Interviewer: The target is a Redoxin family protein from Bacillota.

Its sequence: MQATRFNSIIDIRSVIDMEITKKGVPTSLAGSLPVIGQKAPAFKLKNLEDVYVGTETLAGKVVLLSVFPDINTRICDLQTRHFFQVASELEDVTIVNISNNTKEEFASWCATNGIDSEMLRDEDHSFADAYGIWIPEFEVLARSIFVIDQAGVLVYSEIVPEMAQEPNYEAAIAAAKNI

The starting binder: SSPIERMEDLMFDQMVEYVANGGSISEEEFDETVDNLLELADKLSDDELENFLNTMKAYGKMWERFLRYKGYADIGEGVEELFDDVVEILRRAR

Computed backbone of the complex, before any changes:
Amino acid sequence: MQATRFNSIIDIRSVIDMEITKKGVPTSLAGSLPVIGQKAPAFKLKNLEDVYVGTETLAGKVVLLSVFPDINTRICDLQTRHFFQVASELEDVTIVNISNNTKEEFASWCATNGIDSEMLRDEDHSFADAYGIWIPEFEVLARSIFVIDQAGVLVYSEIVPEMAQEPNYEAAIAAAKNI
Amino acid sequence: SSPIERMEDLMFDQMVEYVANGGSISEEEFDETVDNLLELADKLSDDELENFLNTMKAYGKMWERFLRYKGYADIGEGVEELFDDVVEILRRAR
Repeated sequence: MQATRFNSIIDIRSVIDMEITKKGVPTSLAGSLPVIGQKAPAFKLKNLEDVYVGTETLAGKVVLLSVFPDINTRICDLQTRHFFQVASELEDVTIVNISNNTKEEFASWCATNGIDSEMLRDEDHSFADAYGIWIPEFEVLARSIFVIDQAGVLVYSEIVPEMAQEPNYEAAIAAAKNI
Repeated sequence: SSPIERMEDLMFDQMVEYVANGGSISEEEFDETVDNLLELADKLSDDELENFLNTMKAYGKMWERFLRYKGYADIGEGVEELFDDVVEILRRAR
């Protein structure tokens, strides 16, 4: 049914093709992606207390970056809850959540769900640009997971090609524990 | 598929039809979609419904941005309003 309707929409079909073509990260984004084995791109973002958190404040720690398009969507909710629930099993890993949600959107989600996790706000999309994961058409960050070791070296990277798919939690957790 | 996934599909289909019609949808088609959403919503817990409603508001904003980016800003505003209207209707019914 949906595919048939798409085929019948000559002038508007190209406008909606983005939903169908999100099976892969756009080529231009792949050219800007961080490289495993190299220093992760620097970042500096405000948390919910308006305190800057990033490369300098996280230096010396193993860091798992849980990145998503919008905290208020079902898959982003699942991703954030998953890492919150396994955080006690990752005692030596600092887990931070990143999107371009506003302070108010993050705070409301945290209050509603009773979750007190570190939420970093990429409102100017500077993190997204540095990591090559900005999606200009939707004005959001691509769903992704990054793991950075104590020396600031990127050791795990996953860009999830479909917005409605969860990331590979087991692979990300294993990468963080094996450091 | 789960009731929440079917509800998401209904909203996507309604958006596609709205855009295909150049920024309009018949009252009959809108009412039919709402009736189907209400039936499925009865199968959801309060938390699941709230999650769905939050997702729809987020999708409305996302598709408005997409359509604006493609040069269809007026249609994009209408899409966001369509999502917001459904959210309001479903909230009042619960």

All structures and binding effects discussed here are computed predictions, with nothing measured in a laboratory.

Does the binder mutation M62I undermine what the starting design does well?

Designer: Yes, predicted binding falls sharply. Met62, on binder helix 3, rests against the target's Phe138 and Met163. Isoleucine keeps only Phe138, and the binder shifts. The shorter, branched side chain probably lacks methionine's reach.

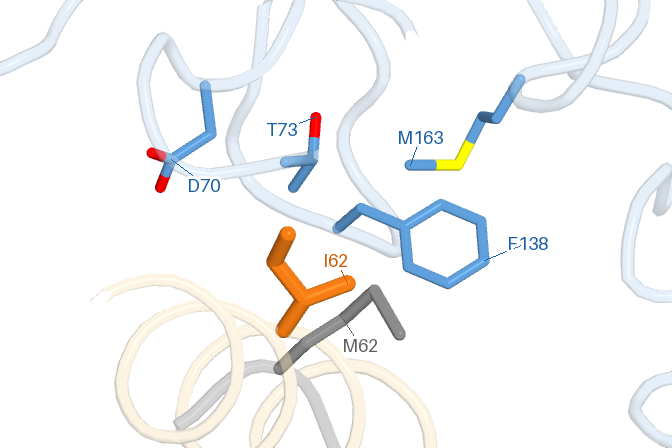
M62I near target Asp70, Thr73, Phe138 and Met163, with the old side chain gray, the new one orange and target residues blue. Only one of the repeated predictions is pictured each time, with dashes for its possible hydrogen bonds; the text follows the consensus of the predictions, so the two can differ.

Interviewer: Is E8K an upgrade?

Designer: No, it's a large predicted downgrade. Glu8, on binder helix 1, forms a salt bridge with the target's Arg74. With lysine, no reliable binding arrangement emerges, plausibly because repulsion replaces attraction.

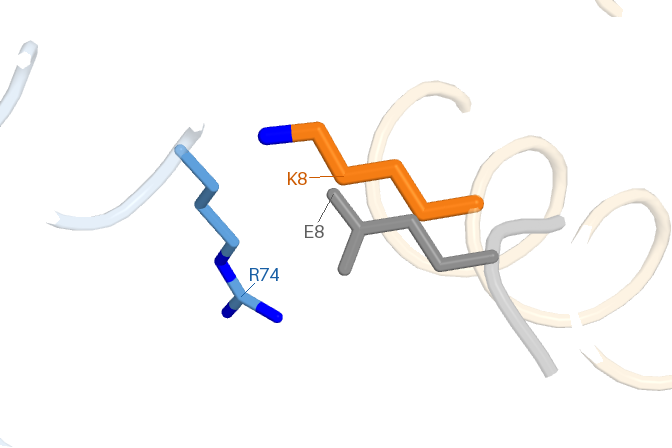
E8K beside target Arg74.

Interviewer: E8D: good idea or bad idea?

Designer: Bad idea; predicted binding drops. Aspartate still pairs with the target's Arg74, but binder Thr55 loses its contact with target Thr73 and its hydrogen bond to Arg74's backbone. Despite new contacts elsewhere, bridging with a shorter acid may strain the fit.

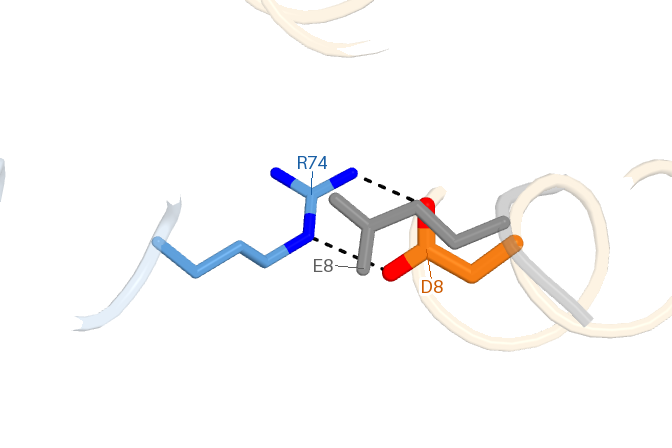
E8D beside target Arg74, with the old binder laid onto the new pose.

Interviewer: Does R65L undermine the best design so far?

Designer: Yes, severely, in the prediction. Arg65, on binder helix 3, lies against the target's Phe138 and Glu139 and pairs with the latter's charge. Leucine cannot form that salt bridge, which may be why the binder's placement becomes uncertain.

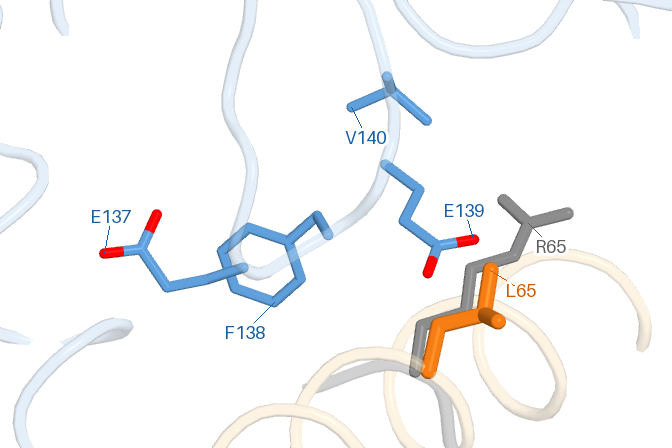
R65L laid onto the earlier pose, near target Glu137, Phe138, Glu139 and Val140.

Interviewer: Is M62A an upgrade for binding?

Designer: No, it's a predicted downgrade. Alanine only grazes the target's Phe138 and loses Met163, probably leaving a gap where methionine supplies hydrophobic contact.

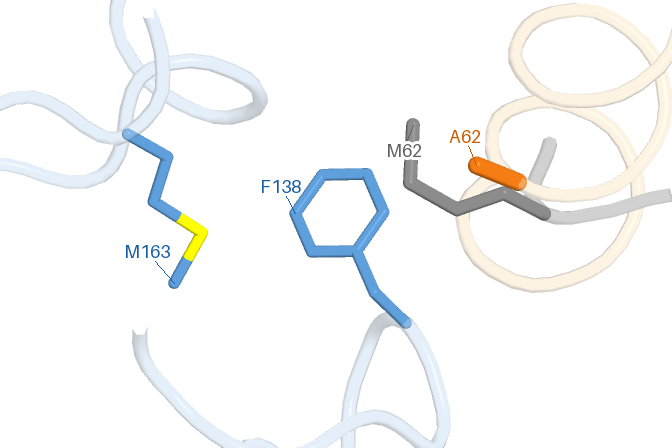
M62A with target Phe138 and Met163.

Interviewer: Is E8W a good idea or a bad one?

Designer: Bad; computed binding drops steeply, and there is no dependable pose. Tryptophan can stack against arginine, but here that seems no substitute for glutamate's salt bridge to the target's Arg74.

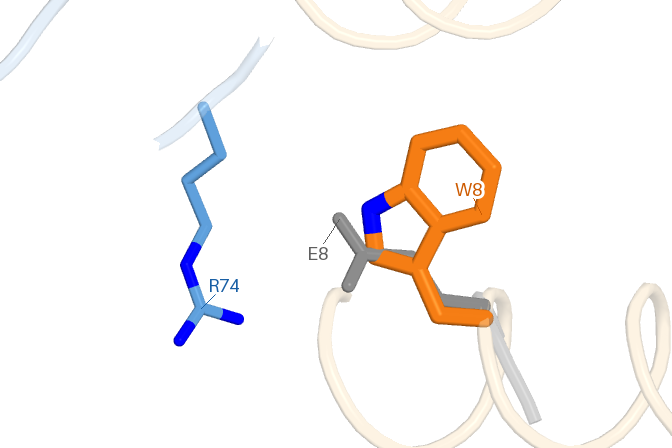
E8W beside target Arg74.

Interviewer: Does E8A undermine what already works?

Designer: Yes, it is predicted to be far worse, again with no trustworthy placement. Alanine is unlikely to clash, so the lost charge pairing with the target's Arg74 is the likelier cause.

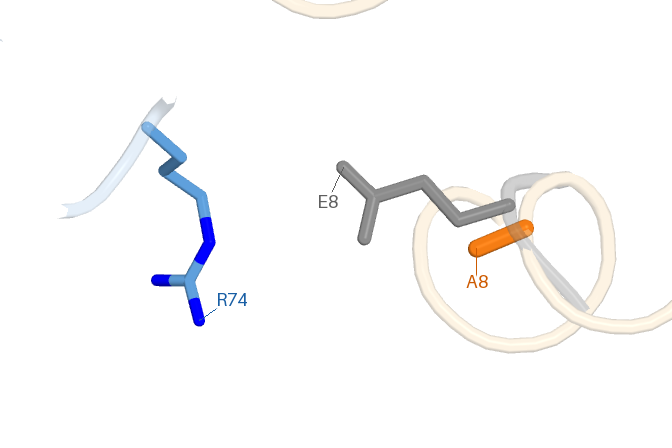
E8A beside target Arg74.

Interviewer: Is R65Y an upgrade over the best design so far?

Designer: No, it's a major predicted downgrade, and the pose is unresolved. Tyrosine offers a ring for the target's Phe138 but, like leucine, no charge for Glu139. That suggests packing alone is insufficient here.

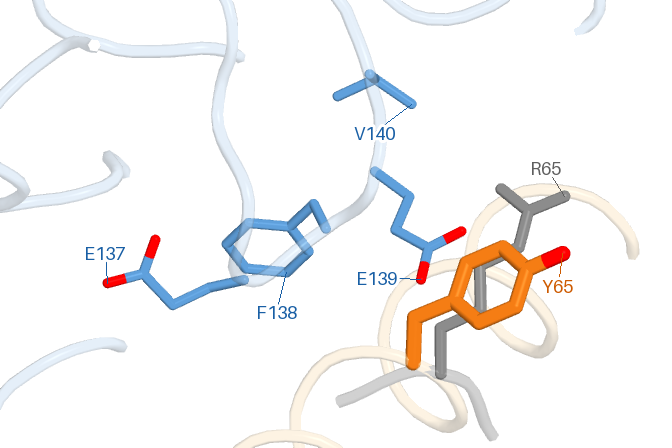
R65Y with target Glu137, Phe138, Glu139 and Val140.

Interviewer: And E5Y, good idea or bad?

Designer: Bad; predicted binding is much weaker. Glu5, on binder helix 1, only brushes the target's Arg74, whereas tyrosine lies against it. But the binder moves, separating its Val19 from target Ile12, and its Thr55 from target Thr73 and Arg74's backbone. Those losses may outweigh the gains.

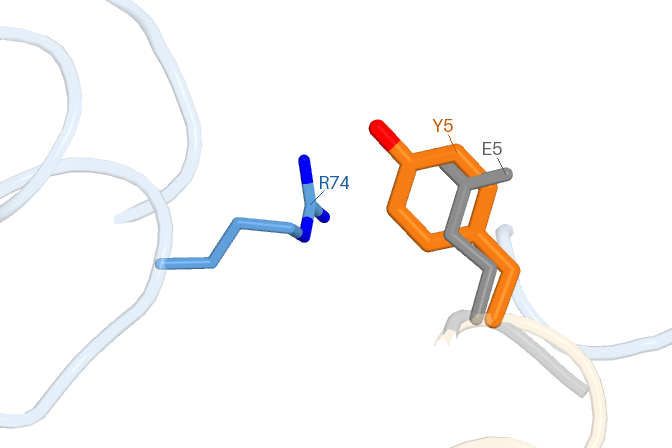
E5Y beside target Arg74, with the old binder laid onto the new pose.

Interviewer: Does T55E undermine the design?

Designer: No, predicted binding keeps pace. On binder helix 3, glutamate retains threonine's contact with target Thr73 and hydrogen bond to Arg74's backbone, but the backbone bond to Asn72 goes. Elsewhere, contacts form with target Lys23 and Ile20 and lapse with Val15. The trade appears even, and the starting design stays the best so far.

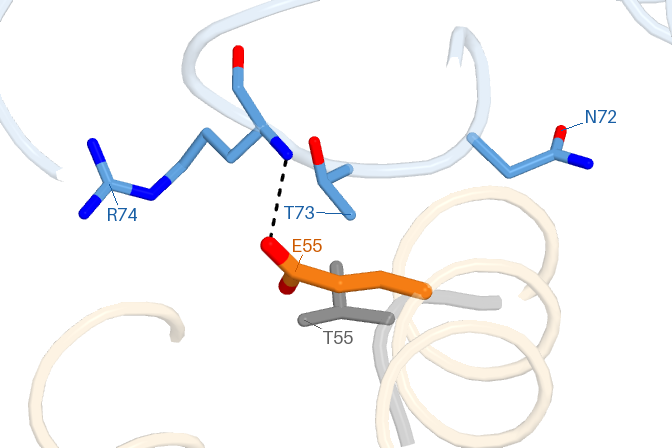
T55E with target Asn72, Thr73 and Arg74.

Interviewer: Is N51L an upgrade?

Designer: Yes, it's a predicted upgrade. Asn51, on binder helix 3, hardly reaches the target's Arg74 and Asp77, while leucine settles against both. Even charged residues have nonpolar carbon segments, and leucine probably covers them better. N51L is carried forward.

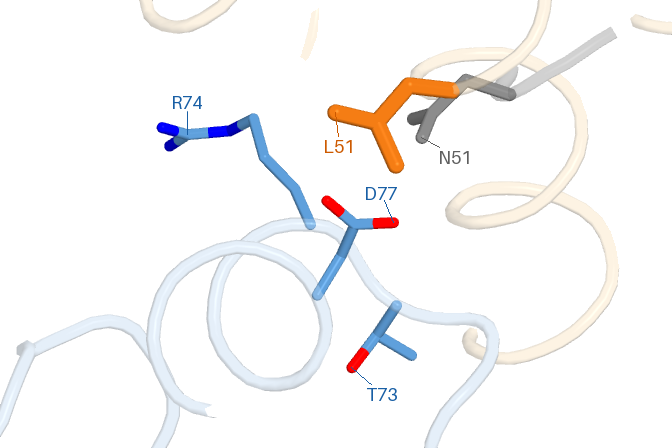
N51L with target Thr73, Arg74 and Asp77.

Interviewer: Adding T55I: good idea or bad idea?

Designer: Bad idea; modelled binding falls a long way. Isoleucine still meets the target's Thr73, but it has no hydroxyl, and the hydrogen bond to Arg74's backbone disappears. The binder shifts, and its Ile4 and Leu51 lose Arg74. That bond may hold the binder in register, and new salt bridges from its Lys61 don't compensate.

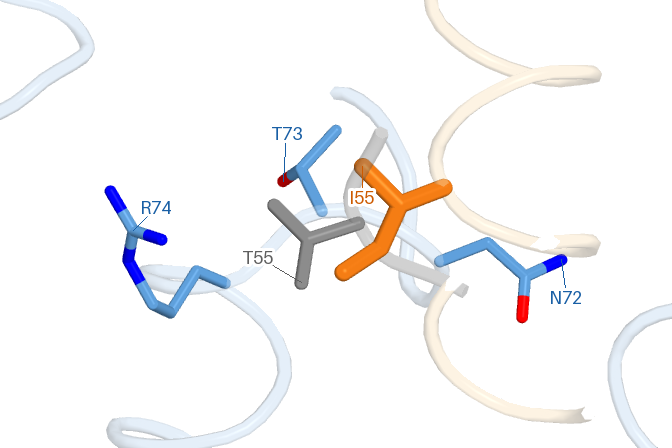
T55I with target Asn72, Thr73 and Arg74.

Interviewer: Does Y72F undermine the best design so far?

Designer: No, it keeps pace in the prediction. Tyr72, in a binder loop, touches the target's Ile12 and Val15; phenylalanine touches Asp11 and Ile12. The hydroxyl seems dispensable, but with no gain, tyrosine stays.

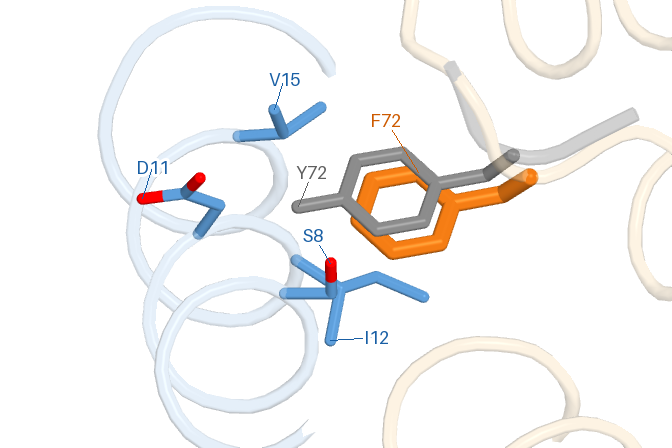
Y72F with target Ser8, Asp11, Ile12 and Val15.

Interviewer: Is E8D an upgrade now that N51L is present?

Designer: No, it's again a predicted downgrade. Both acids form the salt bridge to the target's Arg74, so the contacts alone don't explain the difference.

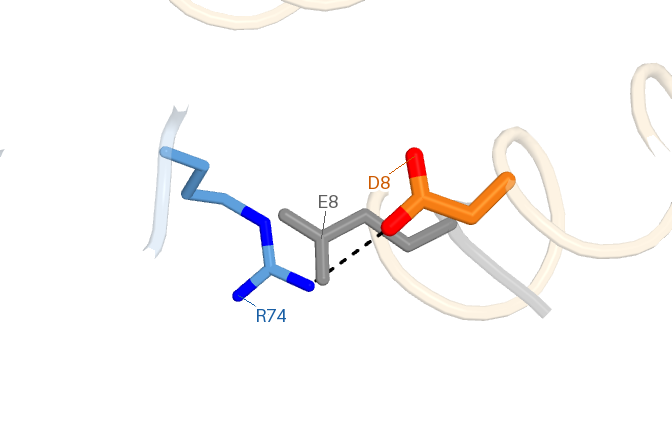
E8D beside target Arg74.

Interviewer: K70D: good or bad for binding?

Designer: Bad; expected affinity drops. In the best design so far, Lys70 on binder helix 3 forms a salt bridge with the target's Glu19. Aspartate loses it and merely skims target Val15, and the pose changes. Reversing the charge near an acid is the probable cost.

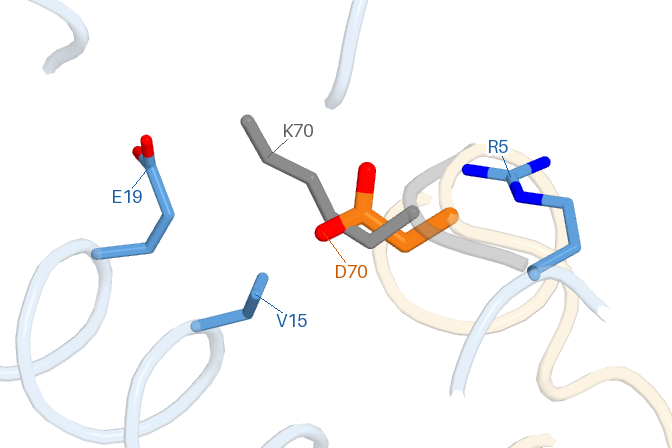
K70D with target Arg5, Val15 and Glu19.

Interviewer: Does Y59E undermine what the design does well?

Designer: No, it builds on it, with a large predicted gain. Tyr59, on binder helix 3, leans on the target's Thr73; glutamate instead forms a salt bridge with Lys22. The binder repositions, bringing its Met62 and Trp63 against that lysine and its Phe12 against target Val25, while its Val19 leaves target Ile16. The new charge pair plausibly anchors this arrangement. Y59E is kept.

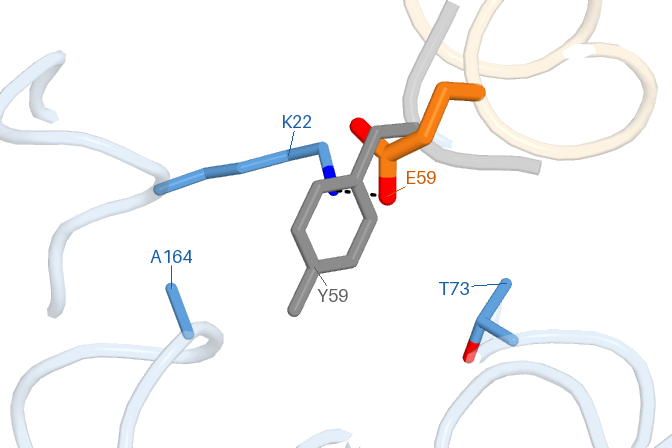
Y59E with target Lys22, Thr73 and Ala164.

Interviewer: Which variant ranks best overall?

Designer: The one combining N51L and Y59E. It is predicted to bind far better than the start, with a confidently modelled interface.

Its sequence: SSPIERMEDLMFDQMVEYVANGGSISEEEFDETVDNLLELADKLSDDELELFLNTMKAEGKMWERFLRYKGYADIGEGVEELFDDVVEILRRAR

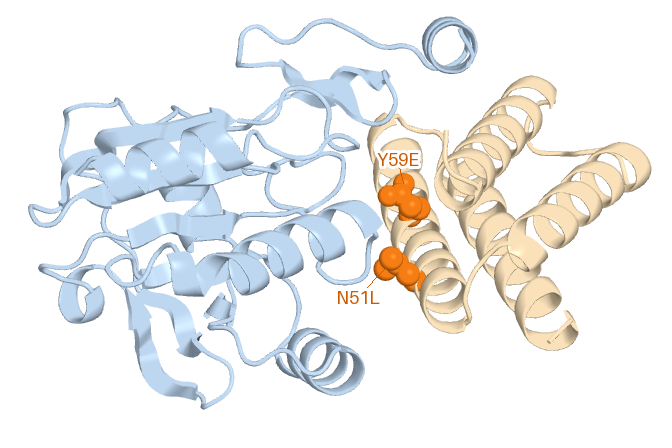
The whole final complex, with the target pale blue, the binder pale orange, and the N51L and Y59E side chains as orange spheres.

Interviewer: What does this target want from a binder?

Designer: The predictions favor matched charges along binder helices 1 and 3: Glu8 for the target's Arg74, Glu59 for its Lys22, and Arg65 for its Glu139. Binder Lys70 also finds an acid, target Glu137 in the final pose.

Around those pairs, they favor leucine at binder position 51, a long, flexible methionine at 62, and a side chain at 55 that can hydrogen-bond to the target's backbone. The binder's Phe12, Trp63 and Phe66 cover a hydrophobic surface including target Phe6, Val25 and Phe138, though no variant tests them.

The predictions argue against removing or shortening the acid at binder position 8, replacing the charge at 65 with leucine or tyrosine, reversing the charge at 70, shortening 62, or putting isoleucine at 55 or tyrosine at 5. A closer local contact can come with a poorer overall fit, so each mutation needs judging across the whole interface.